The target is the MIP18 family-like domain-containing protein.

Target sequence: MAEEIQLIDALKQVIDPELMVNIVDLGLVYDIAQEEEGVVQVQMTLTSPACPAGPQIISQAKMALEGVEDVNEAKIELVMSPPWSPERMTDDARDQLGIF

Starting antibody Fv, with each chain numbered sequentially: VH: DVQLQESGPSLVKPSQTLSLTCSVTGDSSTSLFWSWIRKFPGNRLEYMGFVSIIETTYYNPSLKSRISITRDTSKNQYYLDLNSVTTEDTATYYCANGNFDYWGQGTLVTVSA VL: DIVLTQSPATLSVTPGNSVSLSCRASQSVDEFLHWYQQKSHESPRLLIKYVSQSASGIPSRFSGSGSGTDFTLSINSVETEDFGMYFCQQGDYDSLTFGGGTKLEIK

Folding the sequences together gives this model.
Amino acid sequence: MAEEIQLIDALKQVIDPELMVNIVDLGLVYDIAQEEEGVVQVQMTLTSPACPAGPQIISQAKMALEGVEDVNEAKIELVMSPPWSPERMTDDARDQLGIF
Amino acid sequence: DVQLQESGPSLVKPSQTLSLTCSVTGDSSTSLFWSWIRKFPGNRLEYMGFVSIIETTYYNPSLKSRISITRDTSKNQYYLDLNSVTTEDTATYYCANGNFDYWGQGTLVTVSA
Amino acid sequence: DIVLTQSPATLSVTPGNSVSLSCRASQSVDEFLHWYQQKSHESPRLLIKYVSQSASGIPSRFSGSGSGTDFTLSINSVETEDFGMYFCQQGDYDSLTFGGGTKLEIK
Repeated sequence: MAEEIQLIDALKQVIDPELMVNIVDLGLVYDIAQEEEGVVQVQMTLTSPACPAGPQIISQAKMALEGVEDVNEAKIELVMSPPWSPERMTDDARDQLGIF
Repeated sequence: DVQLQESGPSLVKPSQTLSLTCSVTGDSSTSLFWSWIRKFPGNRLEYMGFVSIIETTYYNPSLKSRISITRDTSKNQYYLDLNSVTTEDTATYYCANGNFDYWGQGTLVTVSA
Repeated sequence: DIVLTQSPATLSVTPGNSVSLSCRASQSVDEFLHWYQQKSHESPRLLIKYVSQSASGIPSRFSGSGSGTDFTLSINSVETEDFGMYFCQQGDYDSLTFGGGTKLEIK
């Protein structure tokens, strides 16, 4: 099984192109679970249902996770509940976006 | 508890620049980008574009050479400029937040000589 | 650009009956398809997001289905408050586009 920090670091490589902040610091990743046979399940959301970058972000997250040693397949589930809010962002992301 | 209000001219002459302002009041701390949408006679909607809180923009390719969306953080205002308008730009213009939870009431702009 | 074609353009219905509104995409939009309602003199309201997920506060009589290129908004037992325009919208690749709309009116 991959180390959880390796999975998180991989997901930090995925940048929301509209905000220029990685999806982990934006608080878009709700849950990461590892299953047998190197399968990783991720529950994540988007900041807007109308965002044209949504498919791109999901594809990049899958590719980034599948690049981690011991990960054979990543499955991304898009969830809208609970709703995303800026309070899910890290302090660094909030500072970068000018949100306090 | 966000309110959006469009303002600007209701009549613009062909070839001029259409300039509209979206004024935002209330708690907008959950909004990360602001959009402009227009509705033509006949009820056709067109997404025009957005500006984000870090001033990245997206513009509908059909408008890309004519459109500019900007913001003034100190006034909590968002602006639409559409250059070289024709009668085909007659529409009701809306501003909305990026997740479309809040919309302005819309302002009708007629382009006529 | 992805073209969304809605049909029918106008649908006349007696309150209490059920209807289905169609949205067809010129190429696959996966699950990135949303539905909006706009009543006379009101701003648009998000009804259904990501094909089938109800937005907050939306009555259960509204439901969405479909995949890929063919999508349906269903309204079970239409109420008088439901009359107005319905639009589909996609947010996949290159641009956001809306369908041409379906007008739901009283028969």

All structures and binding outcomes here are computed predictions, not assay measurements.

With glutamate in place of light-chain Phe32, does the binder bind the target more or less avidly?

Result: Less avidly, the prediction says. Phe32, in CDR-L1, rests against the target's helical Gly54, Pro55 and Ile58, while the variant has no reliable pose. A charged carboxylate probably suits this nonpolar patch poorly. The starting design remains the baseline.

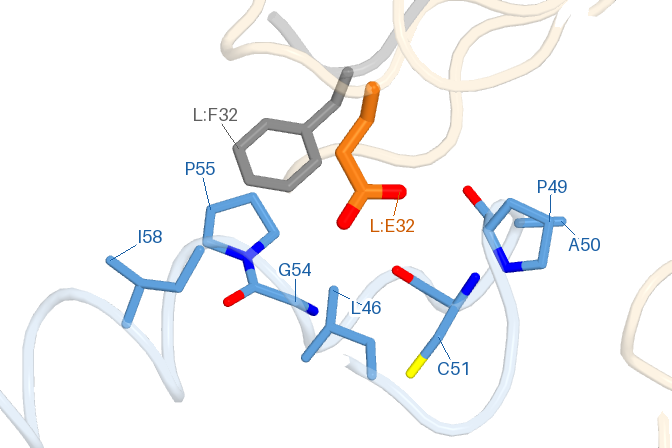
Glutamate in place of light-chain Phe32, overlaid on the earlier pose near target Gly54, Pro55 and Ile58, with the old side chain gray, the new orange and the target blue. Only one of the repeated predictions is pictured each time, with dashes for its possible hydrogen bonds; the text goes by what most predictions agree on, which may be fewer bonds.

Could tryptophan in place of heavy-chain Ser29, with threonine in place of light-chain Tyr50, give a tighter hold?

Result: No, the predicted hold is looser. Ser29 only grazes the target, but Tyr50, in CDR-L2, covers target Leu46, Pro49, Leu78 and Met80. Losing that broad ring is a plausible cause, though the pose is uncertain and the substitutions are not separated. Neither is kept.

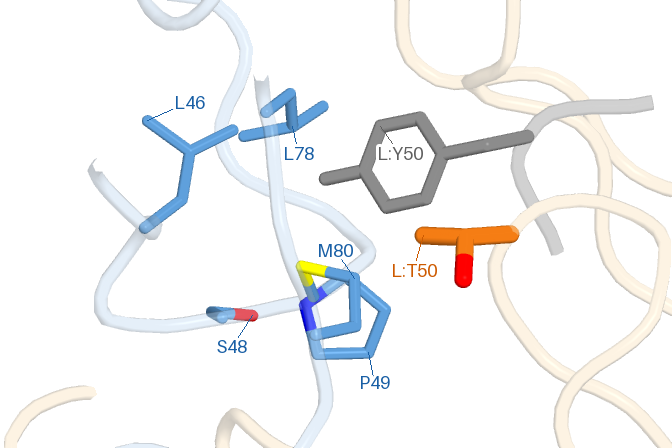
Threonine in place of light-chain Tyr50, near target Leu46, Pro49, Leu78 and Met80.

Which direction does binding move with proline in place of heavy-chain Leu32 and isoleucine in place of light-chain Phe32?

Result: Downward, as modelled, so the baseline stands. Leu32, in CDR-H1, nestles against target Leu19, Thr47 and Trp84. Proline may distort that loop, and isoleucine may cover the target helix less fully than phenylalanine. Either could be responsible, and no dependable pose emerges.

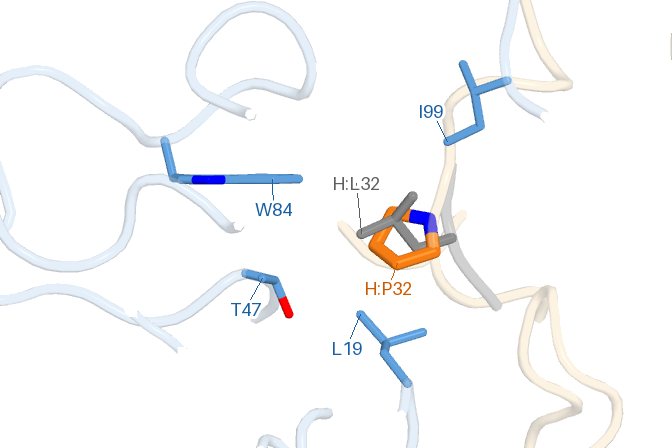
Proline in place of heavy-chain Leu32, near target Leu19, Thr47 and Trp84.

With tryptophan in place of heavy-chain Phe50, is binding more or less avid?

Result: Less avid, by prediction. Phe50, in CDR-H2, lies against target Glu18 and Pro52. The variant cannot be placed with confidence, but since both residues are aromatic, the larger ring may simply not fit. Phenylalanine stays.

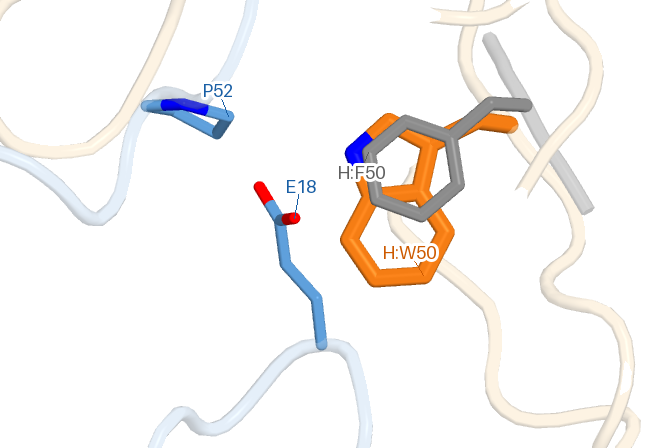
Tryptophan in place of heavy-chain Phe50, near target Glu18 and Pro52.

Could tyrosine in place of heavy-chain Phe33 and phenylalanine in place of heavy-chain Tyr58 tighten the hold?

Result: Yes, a tighter hold is predicted, and this becomes the baseline. Phe33 hardly meets the target, whereas Tyr33 presses against target Glu18 and Leu19 and hydrogen-bonds to Thr47. Position 58, previously without a lasting contact, now meets target Pro52, a natural partner for an aromatic ring. Heavy-chain Asn99 loses touch with target Ser48. Either substitution could supply the gain.

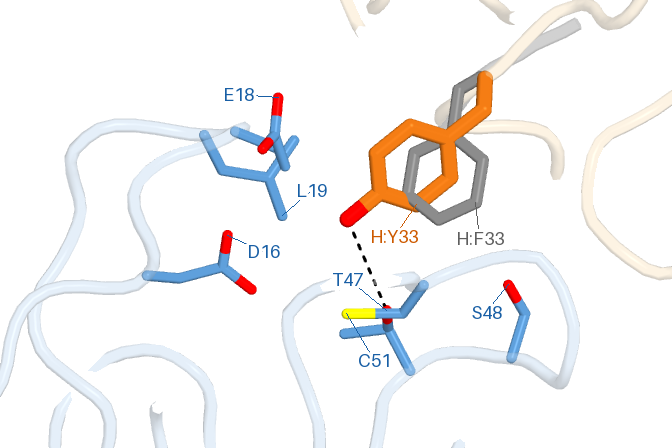
Tyrosine in place of heavy-chain Phe33, near target Glu18, Leu19 and Thr47.

Which way does binding move with asparagine in place of light-chain Tyr50 and lysine in place of light-chain Ser52?

Result: Sharply downward in the prediction, and both are discarded. In this baseline, Tyr50 adds a hydrogen bond to the backbone of target Ser48 to its nonpolar contacts, while Ser52 has no regular partner. Small, polar asparagine probably cannot do both of tyrosine's jobs, although the pose is unresolved and lysine may contribute.

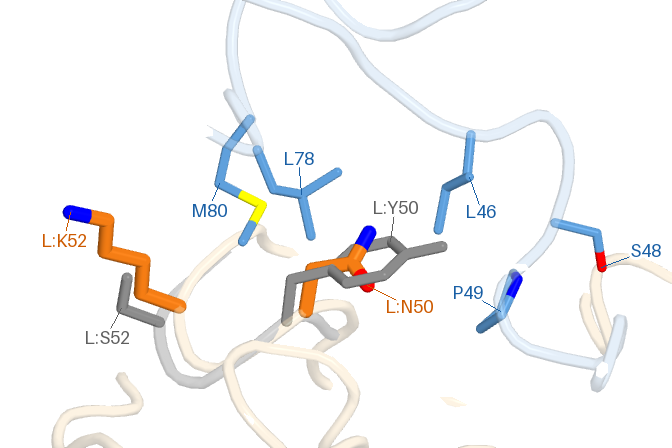
Asparagine in place of light-chain Tyr50 and lysine in place of light-chain Ser52, with target Leu46, Ser48, Pro49, Leu78 and Met80.

With aspartate in place of heavy-chain Gly98 and methionine in place of heavy-chain Phe100, does the binder bind more or less avidly?

Result: More avidly, the model suggests, and both enter the baseline. These CDR-H3 positions keep their roles: 98 makes a backbone hydrogen bond to target Ser48, and 100 touches target Ala50. Heavy-chain Tyr33 switches its hydrogen bond from target Thr47 to Ser48. Such similar contacts do not readily explain the gain.

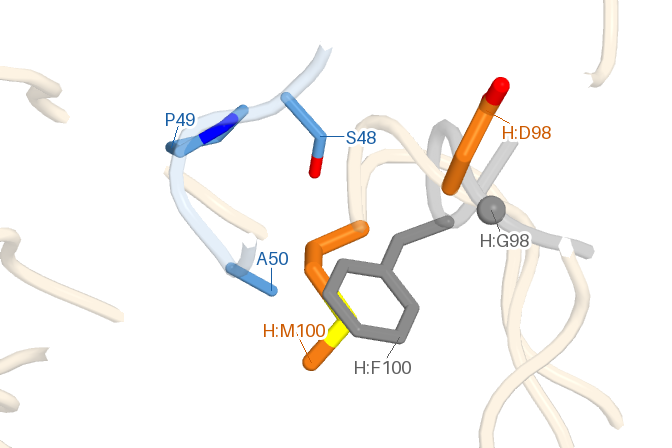
Aspartate in place of heavy-chain Gly98 and methionine in place of heavy-chain Phe100, near target Ser48, Pro49 and Ala50.

Could phenylalanine in place of heavy-chain Ile53 and tryptophan in place of light-chain Tyr50 give a tighter hold?

Result: No, a much looser one is expected, and neither is kept. Ile53, in CDR-H2, fits against target Leu97 and Ile99. Both substitutions add bulk where contacts already exist, and tryptophan lacks tyrosine's hydroxyl. Crowding at either site is possible, but there is no trustworthy pose to check.

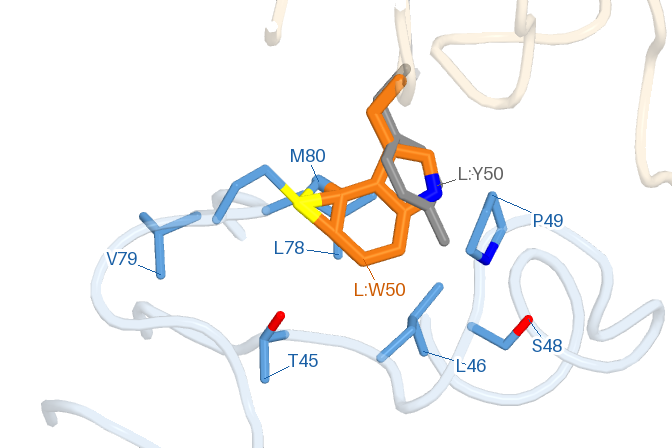
Tryptophan in place of light-chain Tyr50, near target Leu46, Ser48, Pro49, Leu78 and Met80.

Which direction does binding take with aspartate in place of light-chain Tyr93?

Result: Upward, as computed, making a new baseline. Tyr93, in CDR-L3, touches target Pro17, Pro52 and Ala53 and shares a backbone hydrogen bond with Pro52. Asp93 has no persistent target contact, and heavy-chain Tyr33 also loses its bond to target Ser48. The contacts leave this improvement unexplained.

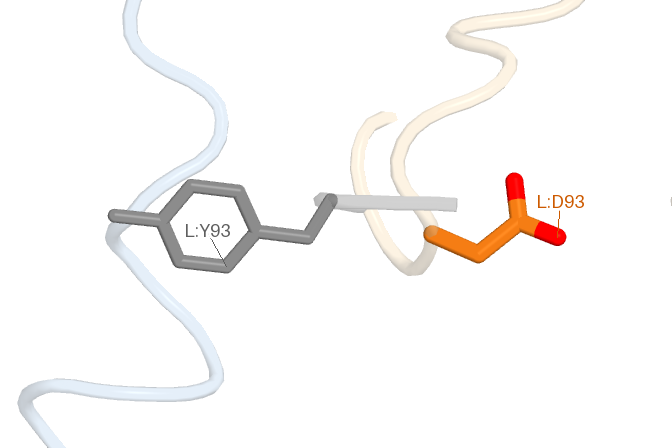
Aspartate in place of light-chain Tyr93, with the old binder overlaid on the new pose and no target residue near enough to draw.

With aspartate in place of light-chain Gly91, is binding more or less avid?

Result: Far less avid, the prediction says. Gly91, in CDR-L3, just brushes target Pro55. Asp91 hydrogen-bonds to the backbone of target Cys51, and further bonds appear from heavy-chain Tyr33 and light-chain His34. Burying a charge, or giving up glycine's flexibility, may cost more than these bonds repay. Glycine stays.

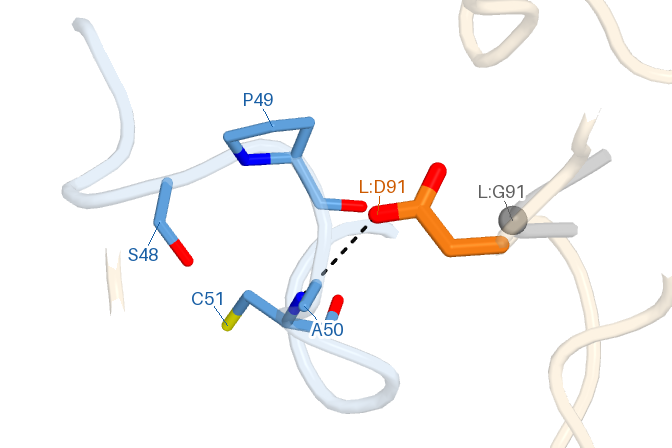
Aspartate in place of light-chain Gly91, near target Ser48, Pro49, Ala50 and Cys51.

Could glutamate in place of heavy-chain Asp98, together with aspartate in place of light-chain Gly91, tighten the hold?

Result: No, the modelled hold is far looser, and the baseline stands. Glu98 retains the backbone bond to target Ser48 and also leans against that residue. Asp91 again bonds to target Cys51, now pressing on it and Pro49, while nearby contacts reshuffle. Since Asp91 alone produces a large drop, it is the likely cause.

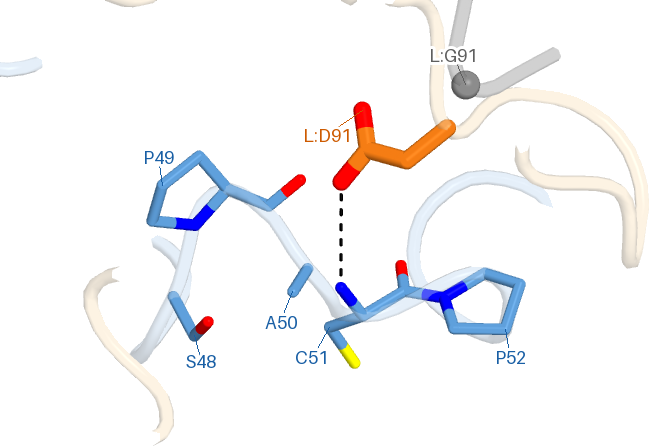
Aspartate in place of light-chain Gly91, near target Pro49, Cys51 and Pro52.

Which way does binding move with phenylalanine in place of light-chain Gln53 and tryptophan in place of light-chain Asp92?

Result: Upward in the prediction, and both join the baseline. Phe53, in CDR-L2, keeps glutamine's contact with target Met80 but offers a nonpolar face. Trp92, in CDR-L3, settles on target Pro55, which aspartate only skims, and light-chain Glu31 gains contact with target Leu78. Rings generally suit methionine and proline, so either substitution may help.

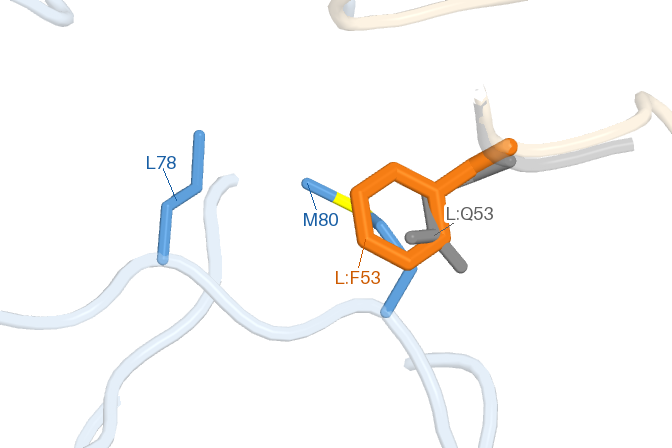
Phenylalanine in place of light-chain Gln53, near target Leu78 and Met80.

With glycine in place of heavy-chain Ser52 and arginine in place of light-chain Lys49, does the binder bind more or less avidly?

Result: Less avidly, as modelled, so neither is kept. Glycine loses the hydrogen bond that Ser52, in CDR-H2, makes to the backbone of target Glu18. In the framework, Lys49 lies along target Met80, whereas arginine only grazes it, Pro49 and Pro83. Either loss could account for the decline.

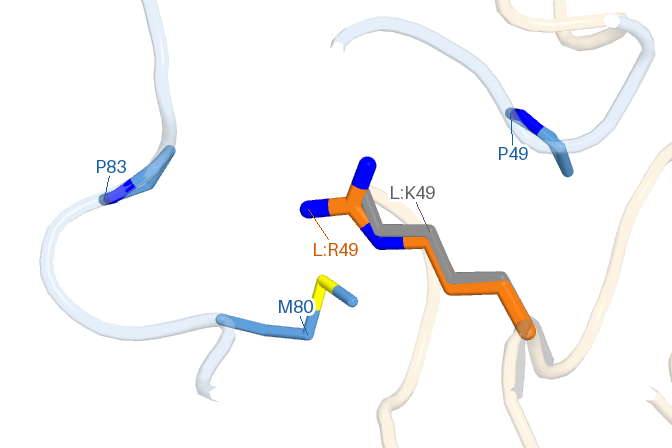
Arginine in place of light-chain Lys49, near target Pro49, Met80 and Pro83.

Could threonine in place of heavy-chain Tyr33 give a tighter hold?

Result: No, the predicted hold stays similar. In this baseline Tyr33 rests on target Ser48, while the shorter threonine scarcely reaches Glu18. The ring appears to contribute little here, but without a gain, tyrosine stays.

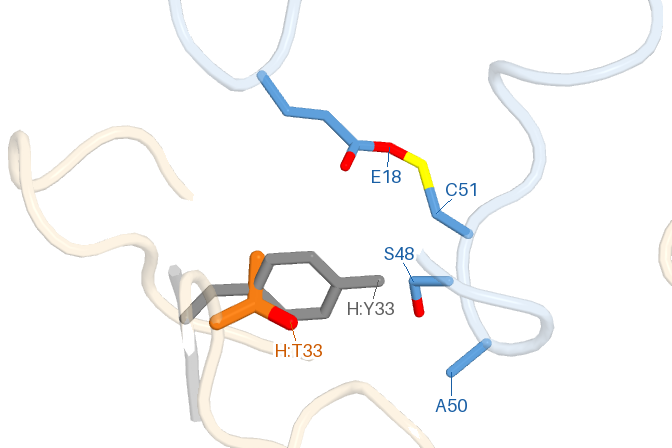
Threonine in place of heavy-chain Tyr33, near target Glu18 and Ser48.

Which direction does binding move with alanine in place of heavy-chain Thr30 and phenylalanine in place of heavy-chain Tyr33?

Result: Nowhere; it is predicted to stay about flat. Ala30, in CDR-H1, preserves the contact with target Pro86. Phe33 meets target Ala50 and Cys51 as well as Ser48, while light-chain Glu31 leaves target Leu78. Neither hydroxyl seems essential, and the baseline is unchanged.

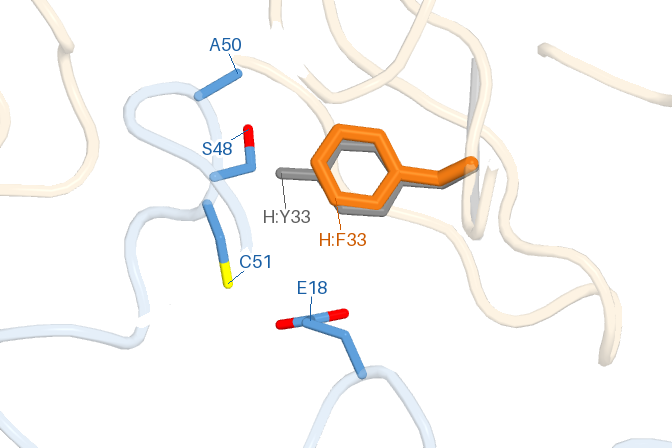
Phenylalanine in place of heavy-chain Tyr33, near target Ser48, Ala50 and Cys51.

With serine in place of heavy-chain Thr30 and threonine in place of light-chain Leu96, is binding more or less avid?

Result: Apparently neither; predicted binding looks unchanged. Ser30 still touches target Pro86, and Thr96, in CDR-L3, still touches target Pro52, though light-chain Glu31 again loses target Leu78. Smaller side chains seem adequate at both positions, but neither is adopted.

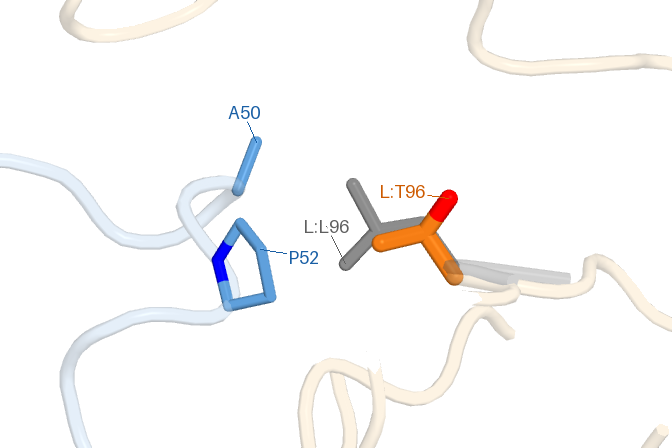
Threonine in place of light-chain Leu96, near target Ala50 and Pro52.

The best design overall carries heavy-chain Tyr33, Phe58, Asp98 and Met100 and light-chain Phe53, Trp92 and Asp93. Its interface is confidently modelled, and it is predicted to bind far better than the starting design.

Final sequence: VH: DVQLQESGPSLVKPSQTLSLTCSVTGDSSTSLYWSWIRKFPGNRLEYMGFVSIIETTFYNPSLKSRISITRDTSKNQYYLDLNSVTTEDTATYYCANDNMDYWGQGTLVTVSA VL: DIVLTQSPATLSVTPGNSVSLSCRASQSVDEFLHWYQQKSHESPRLLIKYVSFSASGIPSRFSGSGSGTDFTLSINSVETEDFGMYFCQQGWDDSLTFGGGTKLEIK

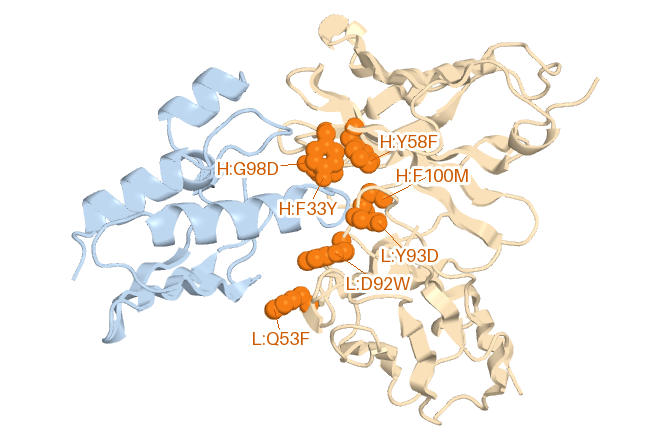
The whole final complex, with the target pale blue, the binder pale orange and side chains that differ from the start as orange spheres.

What does this target want from a binder? The predictions favor well-fitted nonpolar cover around its loop from Leu46 to Pro52 and the neighboring surfaces. In the light chain, that means Phe32 against the target's Gly54, Pro55 and Ile58, and Tyr50 across its Leu46, Pro49, Leu78 and Met80. Aromatics at light-chain 53 and 92, facing target Met80 and Pro55, are favored as a pair. In the heavy chain, Phe50 and Phe58 meet target Pro52, while aliphatic Leu32, Ile53 and Ile54 cover the region around target Leu19 and Leu97.

The retained hydrogen bonds mostly involve backbone: heavy-chain Ser52 and Thr56 reach target Glu18, heavy-chain Asp98 and light-chain Tyr50 reach target Ser48, and light-chain His34 reaches target Pro49. Heavy-chain 30 and 33 and light-chain 96 appear tolerant, and light-chain 93 does better with aspartate than with tyrosine despite losing contact.

The predictions argue against glutamate at light-chain 32, tryptophan at heavy-chain 50 and especially aspartate at light-chain 91, even though it adds hydrogen bonds. They also favor leaving light-chain Tyr50 alone, although every replacement there comes with a second substitution.